Side-chain substitutions in a minibinder against an SRPBCC family protein

The target is a bacterial SRPBCC family protein.

Target sequence: MIQGVTISFLNTAVSRSFRSPCSHIWELLTDTATWPRWGPSVKAVECGNRFIRQGTEGRVKTAGGIWLPFIITGYDEGRFWSWKVAGIPATGHRLEPRGDGLCQLTFEVPLLAAPYAYICKIALDRIAGILE

Starting binder sequence: DNYRFIIIFNVIGIFSLYEDPGSRDAAAAALRETARMIARLNGKSEEKAEELYRSLRSFLRNADDLEDFIIDAREEIKKFVRN

Backbone model:
Amino acid sequence: MIQGVTISFLNTAVSRSFRSPCSHIWELLTDTATWPRWGPSVKAVECGNRFIRQGTEGRVKTAGGIWLPFIITGYDEGRFWSWKVAGIPATGHRLEPRGDGLCQLTFEVPLLAAPYAYICKIALDRIAGILE
Amino acid sequence: DNYRFIIIFNVIGIFSLYEDPGSRDAAAAALRETARMIARLNGKSEEKAEELYRSLRSFLRNADDLEDFIIDAREEIKKFVRN
Repeated sequence: MIQGVTISFLNTAVSRSFRSPCSHIWELLTDTATWPRWGPSVKAVECGNRFIRQGTEGRVKTAGGIWLPFIITGYDEGRFWSWKVAGIPATGHRLEPRGDGLCQLTFEVPLLAAPYAYICKIALDRIAGILE
Repeated sequence: DNYRFIIIFNVIGIFSLYEDPGSRDAAAAALRETARMIARLNGKSEEKAEELYRSLRSFLRNADDLEDFIIDAREEIKKFVRN
């Protein structure tokens, strides 16, 4: 069972609210050095920029040692970013302030990768462990 | 083309979760849903999806590395689609 899963016309979504300013979560999400700590599919990152922005390119090392290229294809500072991995649209990462010191992080997963929502749930749990 | 996307995105992620004993239940759940998606795309029953899941789960359990799992999963999915 995956908590916080929402299905839309273009993707499925997995969400968790955090008692943390959105700015702190944004800093974590955009810092490539942290990706192996919370991204279960990411074992290592090779990227010329520590912090991503629109059009940042790099490579991620997956399980089994395979390196895949990535590019940041969507980027709205402090709010949202998305990427392609090996030329395939991958996850979106969206932050929404919720009031009362809460920030909701949503992973948006393409419909043909909807089962990946389970991996995104683990990522959210790991992020909570880093922040709390 | 859809099958290449499914394999690259889902299978790699599932294998990554399976390597950590603490996330194996999540890996299994994701694999079952992947098998269900493949079955739906090909007009197969949920019963057939479960059969595919069991085959893929066995390959996941027995794989030495990601490349072995990908090879076995790809061949099994191709066979499943043809039948």

All structures and outcomes described here are computed predictions, and none has been measured in an experiment.

1. Variant E19F/M37Y has a predicted loss of affinity against the starting design. Binder E19 originally forms a salt bridge with target K43, and binder M37 lies against target L112 and P115. Phenylalanine cannot keep the salt bridge, and tyrosine may crowd its site, but the variant has no reliable bound structure to settle the cause. The starting design remains the incumbent, the best design so far and the base for the next variant.

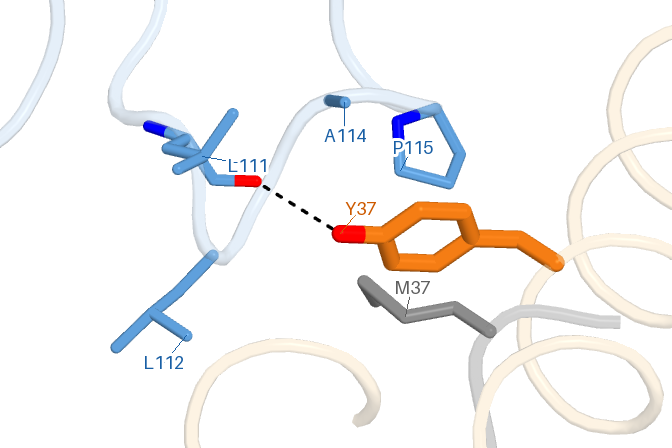
M37Y is shown near target L111, L112, A114 and P115, with the old side chain gray, the new one orange and target residues blue. The close-ups each come from a single predicted structure, whose polar contacts are dashed; a bond that most other predictions lack is treated as absent in the text.

2. Binding by the F9Q/A29E variant is predicted to trail the incumbent's by a wide margin. Binder F9, in helix 1, contacts target A90, A113 and Y116, while binder A29, in helix 2, meets target Y118. Both substitutions bring polar groups to largely nonpolar contacts, so either could be responsible. No dependable complex emerges.

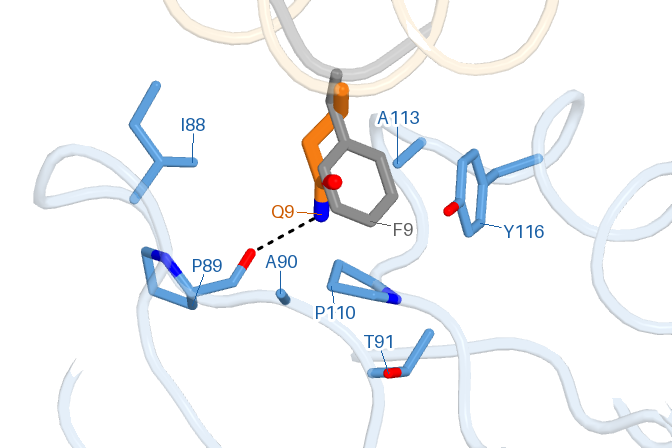
F9Q is shown among target residues including I88, A90, A113 and Y116.

3. With L17I/M37L, the binder is expected to rank above the incumbent, and both substitutions are carried forward. Binder I17, in helix 1, keeps the contacts with target P40, I119 and I122, and binder L37, in helix 2, keeps those with target L112 and P115. Since the partners are unchanged, a better hydrophobic fit is plausible, though neither substitution can be credited alone.

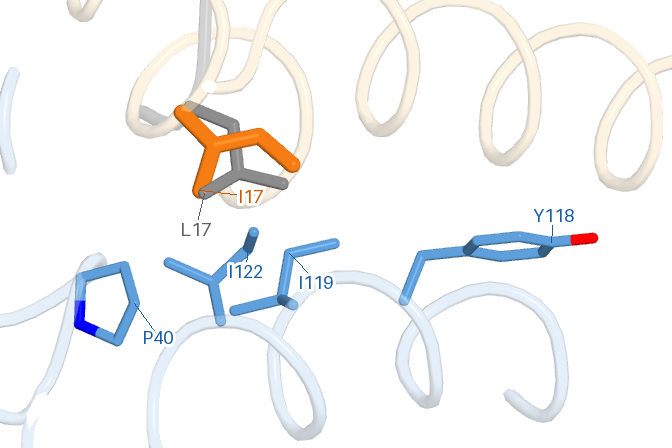
L17I is shown with target P40, Y118, I119 and I122.

4. The Y3L/S23H variant, set against the incumbent, is a stronger predicted binder and replaces it. In a binder loop, S23 only grazes target I122, whereas H23 rests against it, presumably because the ring offers more surface. Binder position 3 has no stable target contact before or after, and binder F9 shifts its packing from target I88 toward Y116. Histidine is the tempting explanation, but its effect is not isolated.

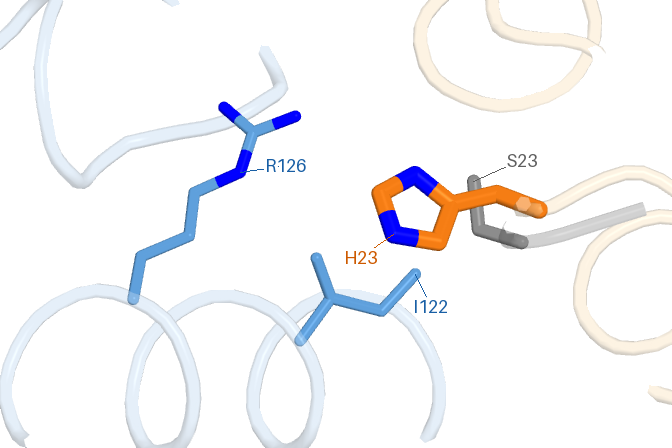
S23H is shown beside target I122 and R126.

5. For F9L/S16H, the prediction is a large loss of affinity, with no trustworthy binding geometry. Leucine may fill less of the space that binder F9 occupies against target A90, A113 and Y116. Alternatively, histidine may be too large to replace binder S16, which skims target P40, S41, K43 and A63.

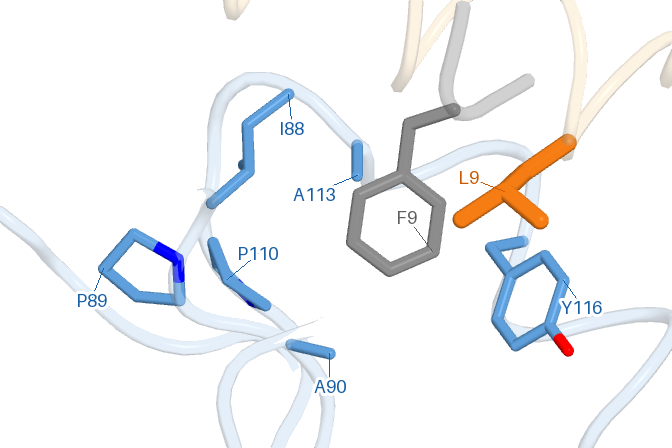
F9L is shown with target I88, P89, A90, P110, A113 and Y116.

6. Computed binding by the I8F/L37F variant falls far behind the incumbent's. Beforehand, binder I8 has no persistent target contact and binder L37 leans on target L112. Two added rings may be more bulk than these helical positions can hold, but the variant cannot be placed on the target with confidence.

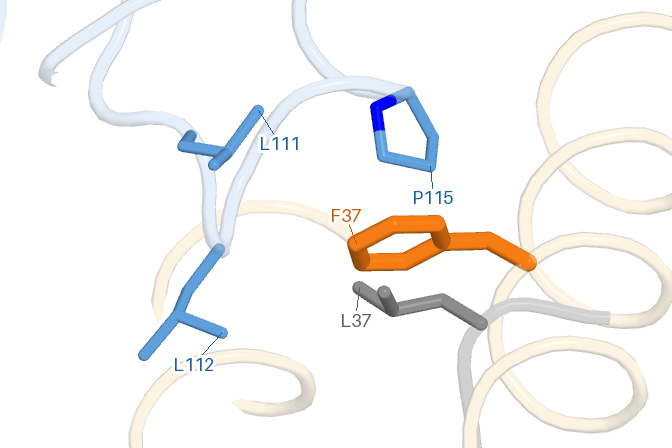
L37F is shown near target L111, L112 and P115.

7. With S16T/L37A, the binder is predicted to rank far below the incumbent. Binder T16 makes firmer contact with target S41 and A63, but the short A37 no longer reaches target L112. Binder I6, I17 and T34 lose contacts with target L112, P40 and P115 respectively, although binder F5 gains target P110 and A113. The new packing apparently fails to repay the losses.

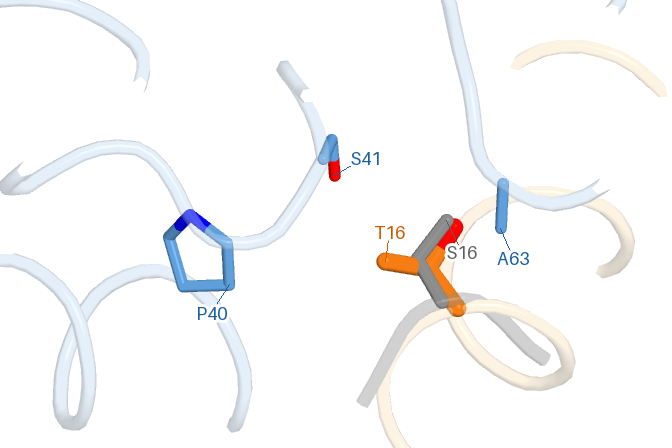
S16T is shown with target P40, S41 and A63.

8. The I14Y/A26W variant is modelled as a much weaker binder than the incumbent and yields no convincing complex. Binder I14 only brushes target I119, and binder A26 only brushes target Y118 and I122. Light contact need not mean spare room, and one or both aromatic replacements may not fit.

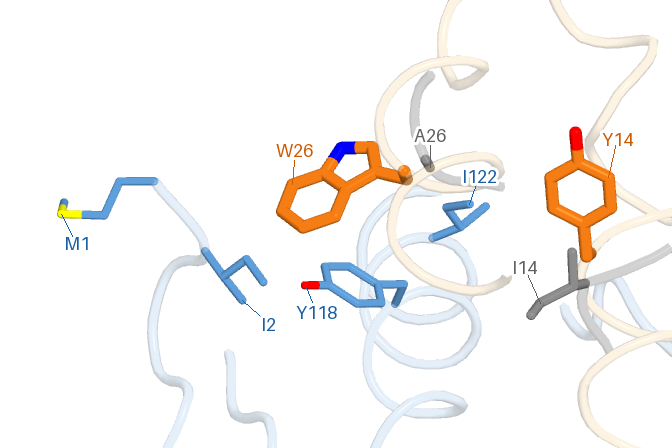
A26W and I14Y are shown with target M1, I2, Y118 and I122.

9. Variant F15V/T34Y brings a large predicted loss of affinity. In the incumbent, binder F15 lightly touches target A63, and binder T34 sits against target P115. Valine removes surface at one site, while tyrosine may overfill the other. The bound arrangement is too uncertain to distinguish these possibilities.

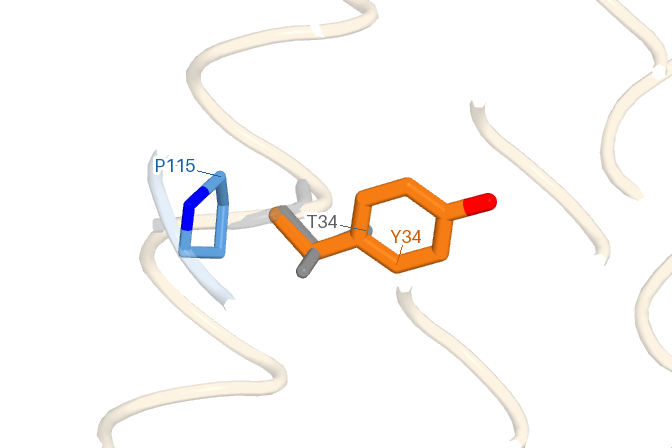
T34Y is shown next to target P115.

10. Binding by the H23Y/A29I variant is expected to fall short of the incumbent's. Binder Y23 still meets target I122, and binder I29 still meets target Y118. Elsewhere, binder F9 trades target Y116 for I88 and P89, and binder N10 gains a hydrogen bond to the target Y116 backbone. Binder I6 and L66 lose target L112 and A63 respectively, suggesting that the binder is seated differently.

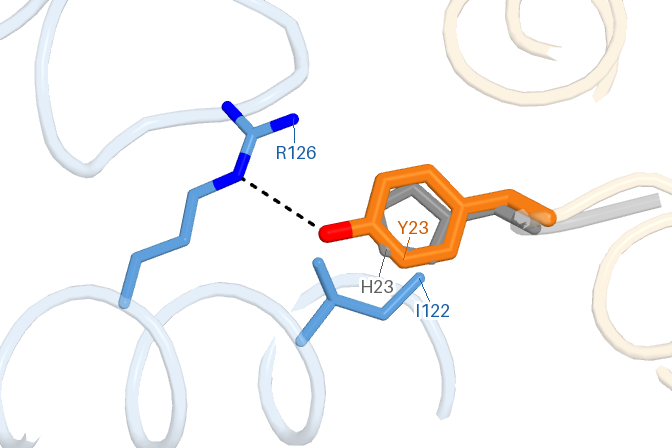
H23Y is shown beside target I122 and R126.

11. With A30Q, the binder ranks far below the incumbent in predicted affinity. Glutamine retains alanine's contact with target Y118, but binder I17 loses target P40 and binder T34 loses target P115, even as binder F9 gains target I88 and P89. This single substitution suggests that helix 2 needs a small residue here to lie close to the target.

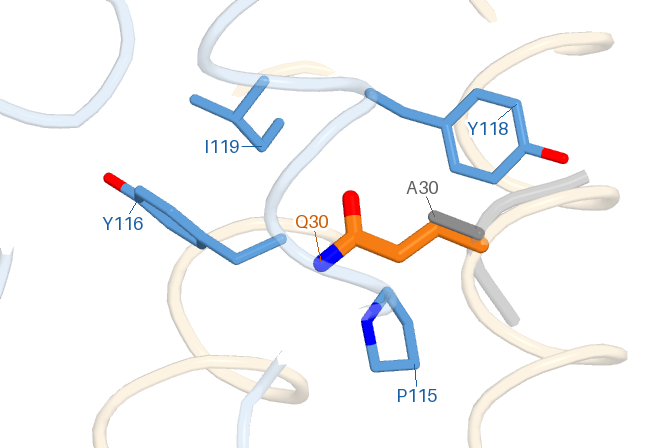
A30Q is shown with target P115, Y116, Y118 and I119.

12. The E33P variant, compared with the incumbent, is a far weaker predicted binder with no well-defined docking. Binder E33 lies within helix 2 and contacts target P115. Proline lacks the backbone hydrogen needed for helical hydrogen bonding, so it probably distorts this part of the binding surface.

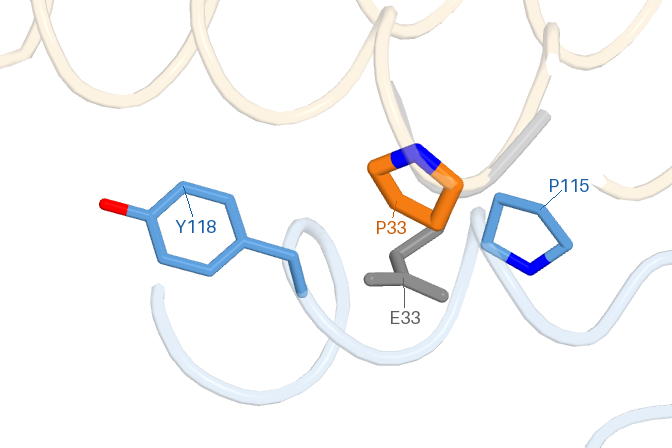
E33P is shown near target P115 and Y118.

13. For N2T/T34I, the computed outcome is a large loss of affinity. Binder N2 contacts target L112 and binder T34 contacts target P115 before the change. Isoleucine might seem a natural partner for proline, but no reliable complex is obtained, and the old contacts do not explain the loss.

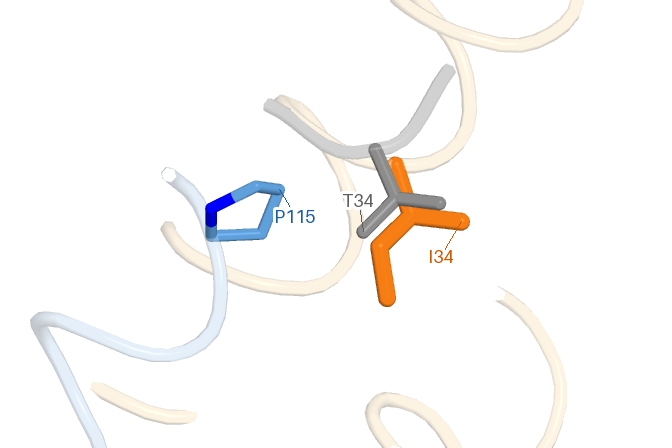
T34I is shown next to target P115.

14. Predicted binding by the F9M variant far surpasses the incumbent's, so it becomes the new incumbent. Binder M9 keeps target A90, A113 and Y116 and adds target I88. Binder R4 gains a hydrogen bond to the target A86 backbone, and binder F5 gains target P110 and A113, while binder I6 loses target L112. A flexible, unbranched, nonpolar chain may let helix 1 settle better. Glutamine and leucine each lack part of that combination, though neither is tested alone.

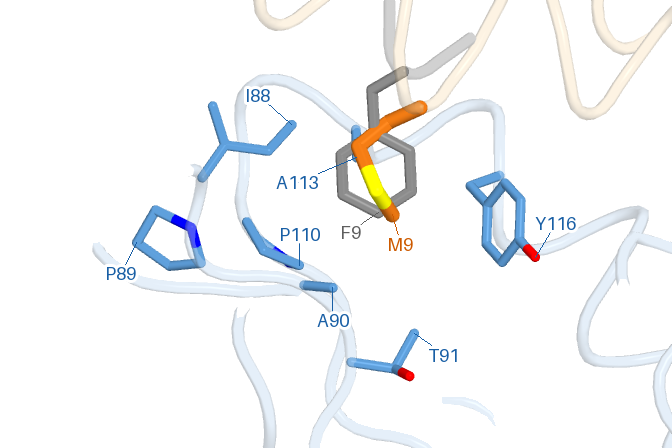
F9M is shown among target residues including I88, A90, A113 and Y116.

15. With G13A, the binder is expected to rank far below the incumbent. Binder G13 makes only glancing contact with target S41, Y116 and I119, whereas alanine presses on the latter two. Binder M9, I17 and L37 then lose target Y116, P40 and P115 respectively. The added methyl group seems to act as a wedge.

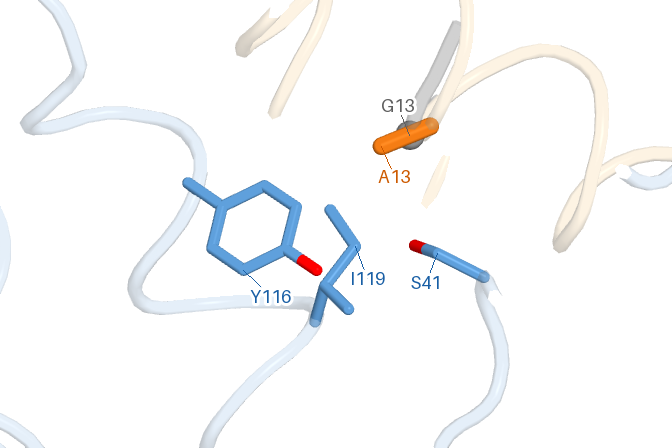
G13A is shown with target S41, Y116 and I119.

16. The F5D/N10S variant is computed to be a much weaker binder than the incumbent, with no credible placement. Binder F5 covers target I88, P110, L112 and A113. Binder N10 hydrogen bonds to the target L112 backbone and contacts target A113 and P115. Aspartate would put charge on a hydrophobic patch, and serine may be too short to keep the hydrogen bond.

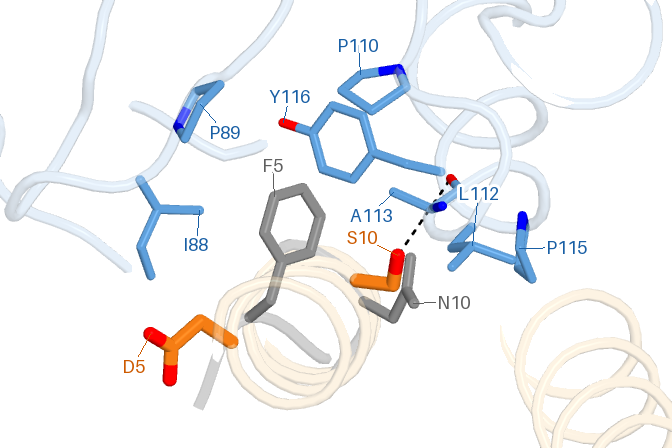
N10S and F5D are shown with target residues including I88, P110, L112, A113 and P115.

17. Variant A26E shows essentially no predicted change in affinity and is not carried forward. Like alanine, glutamate only grazes target Y118 and I122. Its flexible chain may turn toward solvent, which could be harder for the tryptophan tried earlier alongside I14Y.

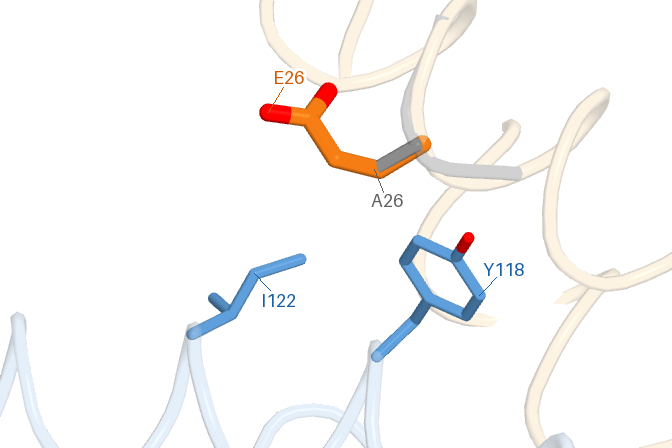
A26E is shown near target Y118 and I122.

18. Modelled binding by the S16T variant lags far behind the incumbent's, and its bound structure is uncertain. Binder S16 touches target P40, S41, K43 and A63 only lightly, yet one extra methyl group is costly. Limited space would fit all the threonine and histidine variants here, and S16T may account for much of the loss in variant 7.

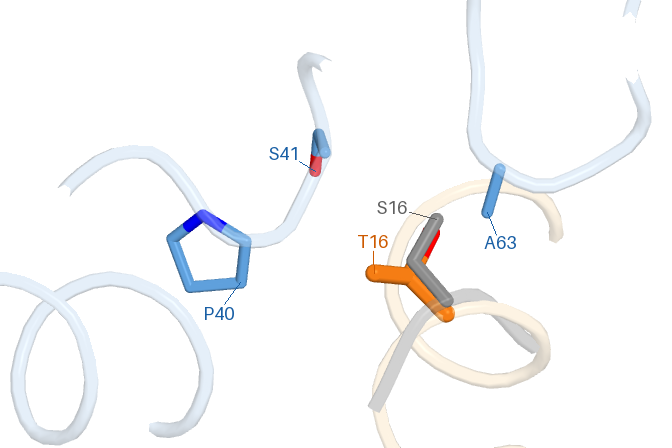
S16T is shown beside target P40, S41 and A63.

19. With A29F/E33R, the binder is predicted to rank far below the incumbent. Binder F29 keeps the contact with target Y118, binder R33 keeps that with target P115, and binder S16 gains a hydrogen bond to target S41. These contacts do not explain the loss, though added bulk or the charge reversal could contribute.

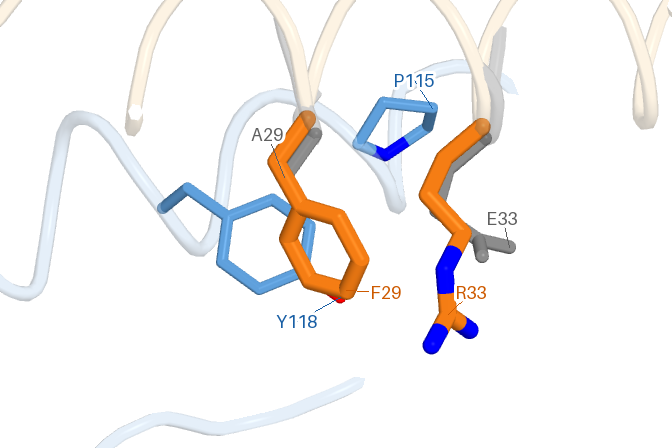
E33R and A29F are shown with target P115 and Y118.

The best design overall is variant 14, which carries Y3L/F9M/L17I/S23H/M37L. It is predicted to bind far better than the starting design, and its interface is modelled with confidence.

Final binder sequence: DNLRFIIIMNVIGIFSIYEDPGHRDAAAAALRETARLIARLNGKSEEKAEELYRSLRSFLRNADDLEDFIIDAREEIKKFVRN

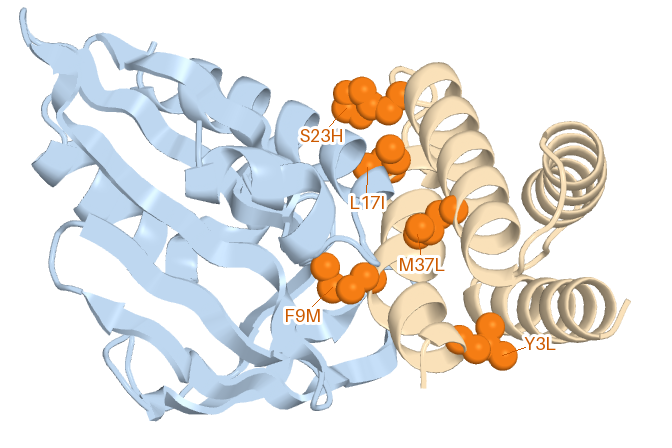
The final complex is shown with the target pale blue, the binder pale orange and the side chains that differ from the start as orange spheres.

The predictions favor a mostly hydrophobic, closely fitted interface led by binder helix 1. An aromatic F5 and a flexible, nonpolar M9 cover the target patch around I88, A113 and Y116, while aliphatic binder I17 meets target P40, I119 and I122. Binder R4 and N10 supply polar side chains that hydrogen bond to the target backbone. On binder helix 2, small A29 and A30 face target Y118, and E33, T34 and L37 surround target P115. Binder H23 adds loop contact with target I122, although its benefit, like those of binder I17 and L37, is seen only in a pair of substitutions.

The clearest things to avoid are enlarging binder G13, S16 or A30 and placing proline at position 33. Paired substitutions also argue, less directly, against polar residues at binder positions 5 and 9 and bulky rings along the contact face of helix 2. Overall, the predictions favor keeping small residues where the two proteins approach closely and refining the shape of hydrophobic side chains already in contact.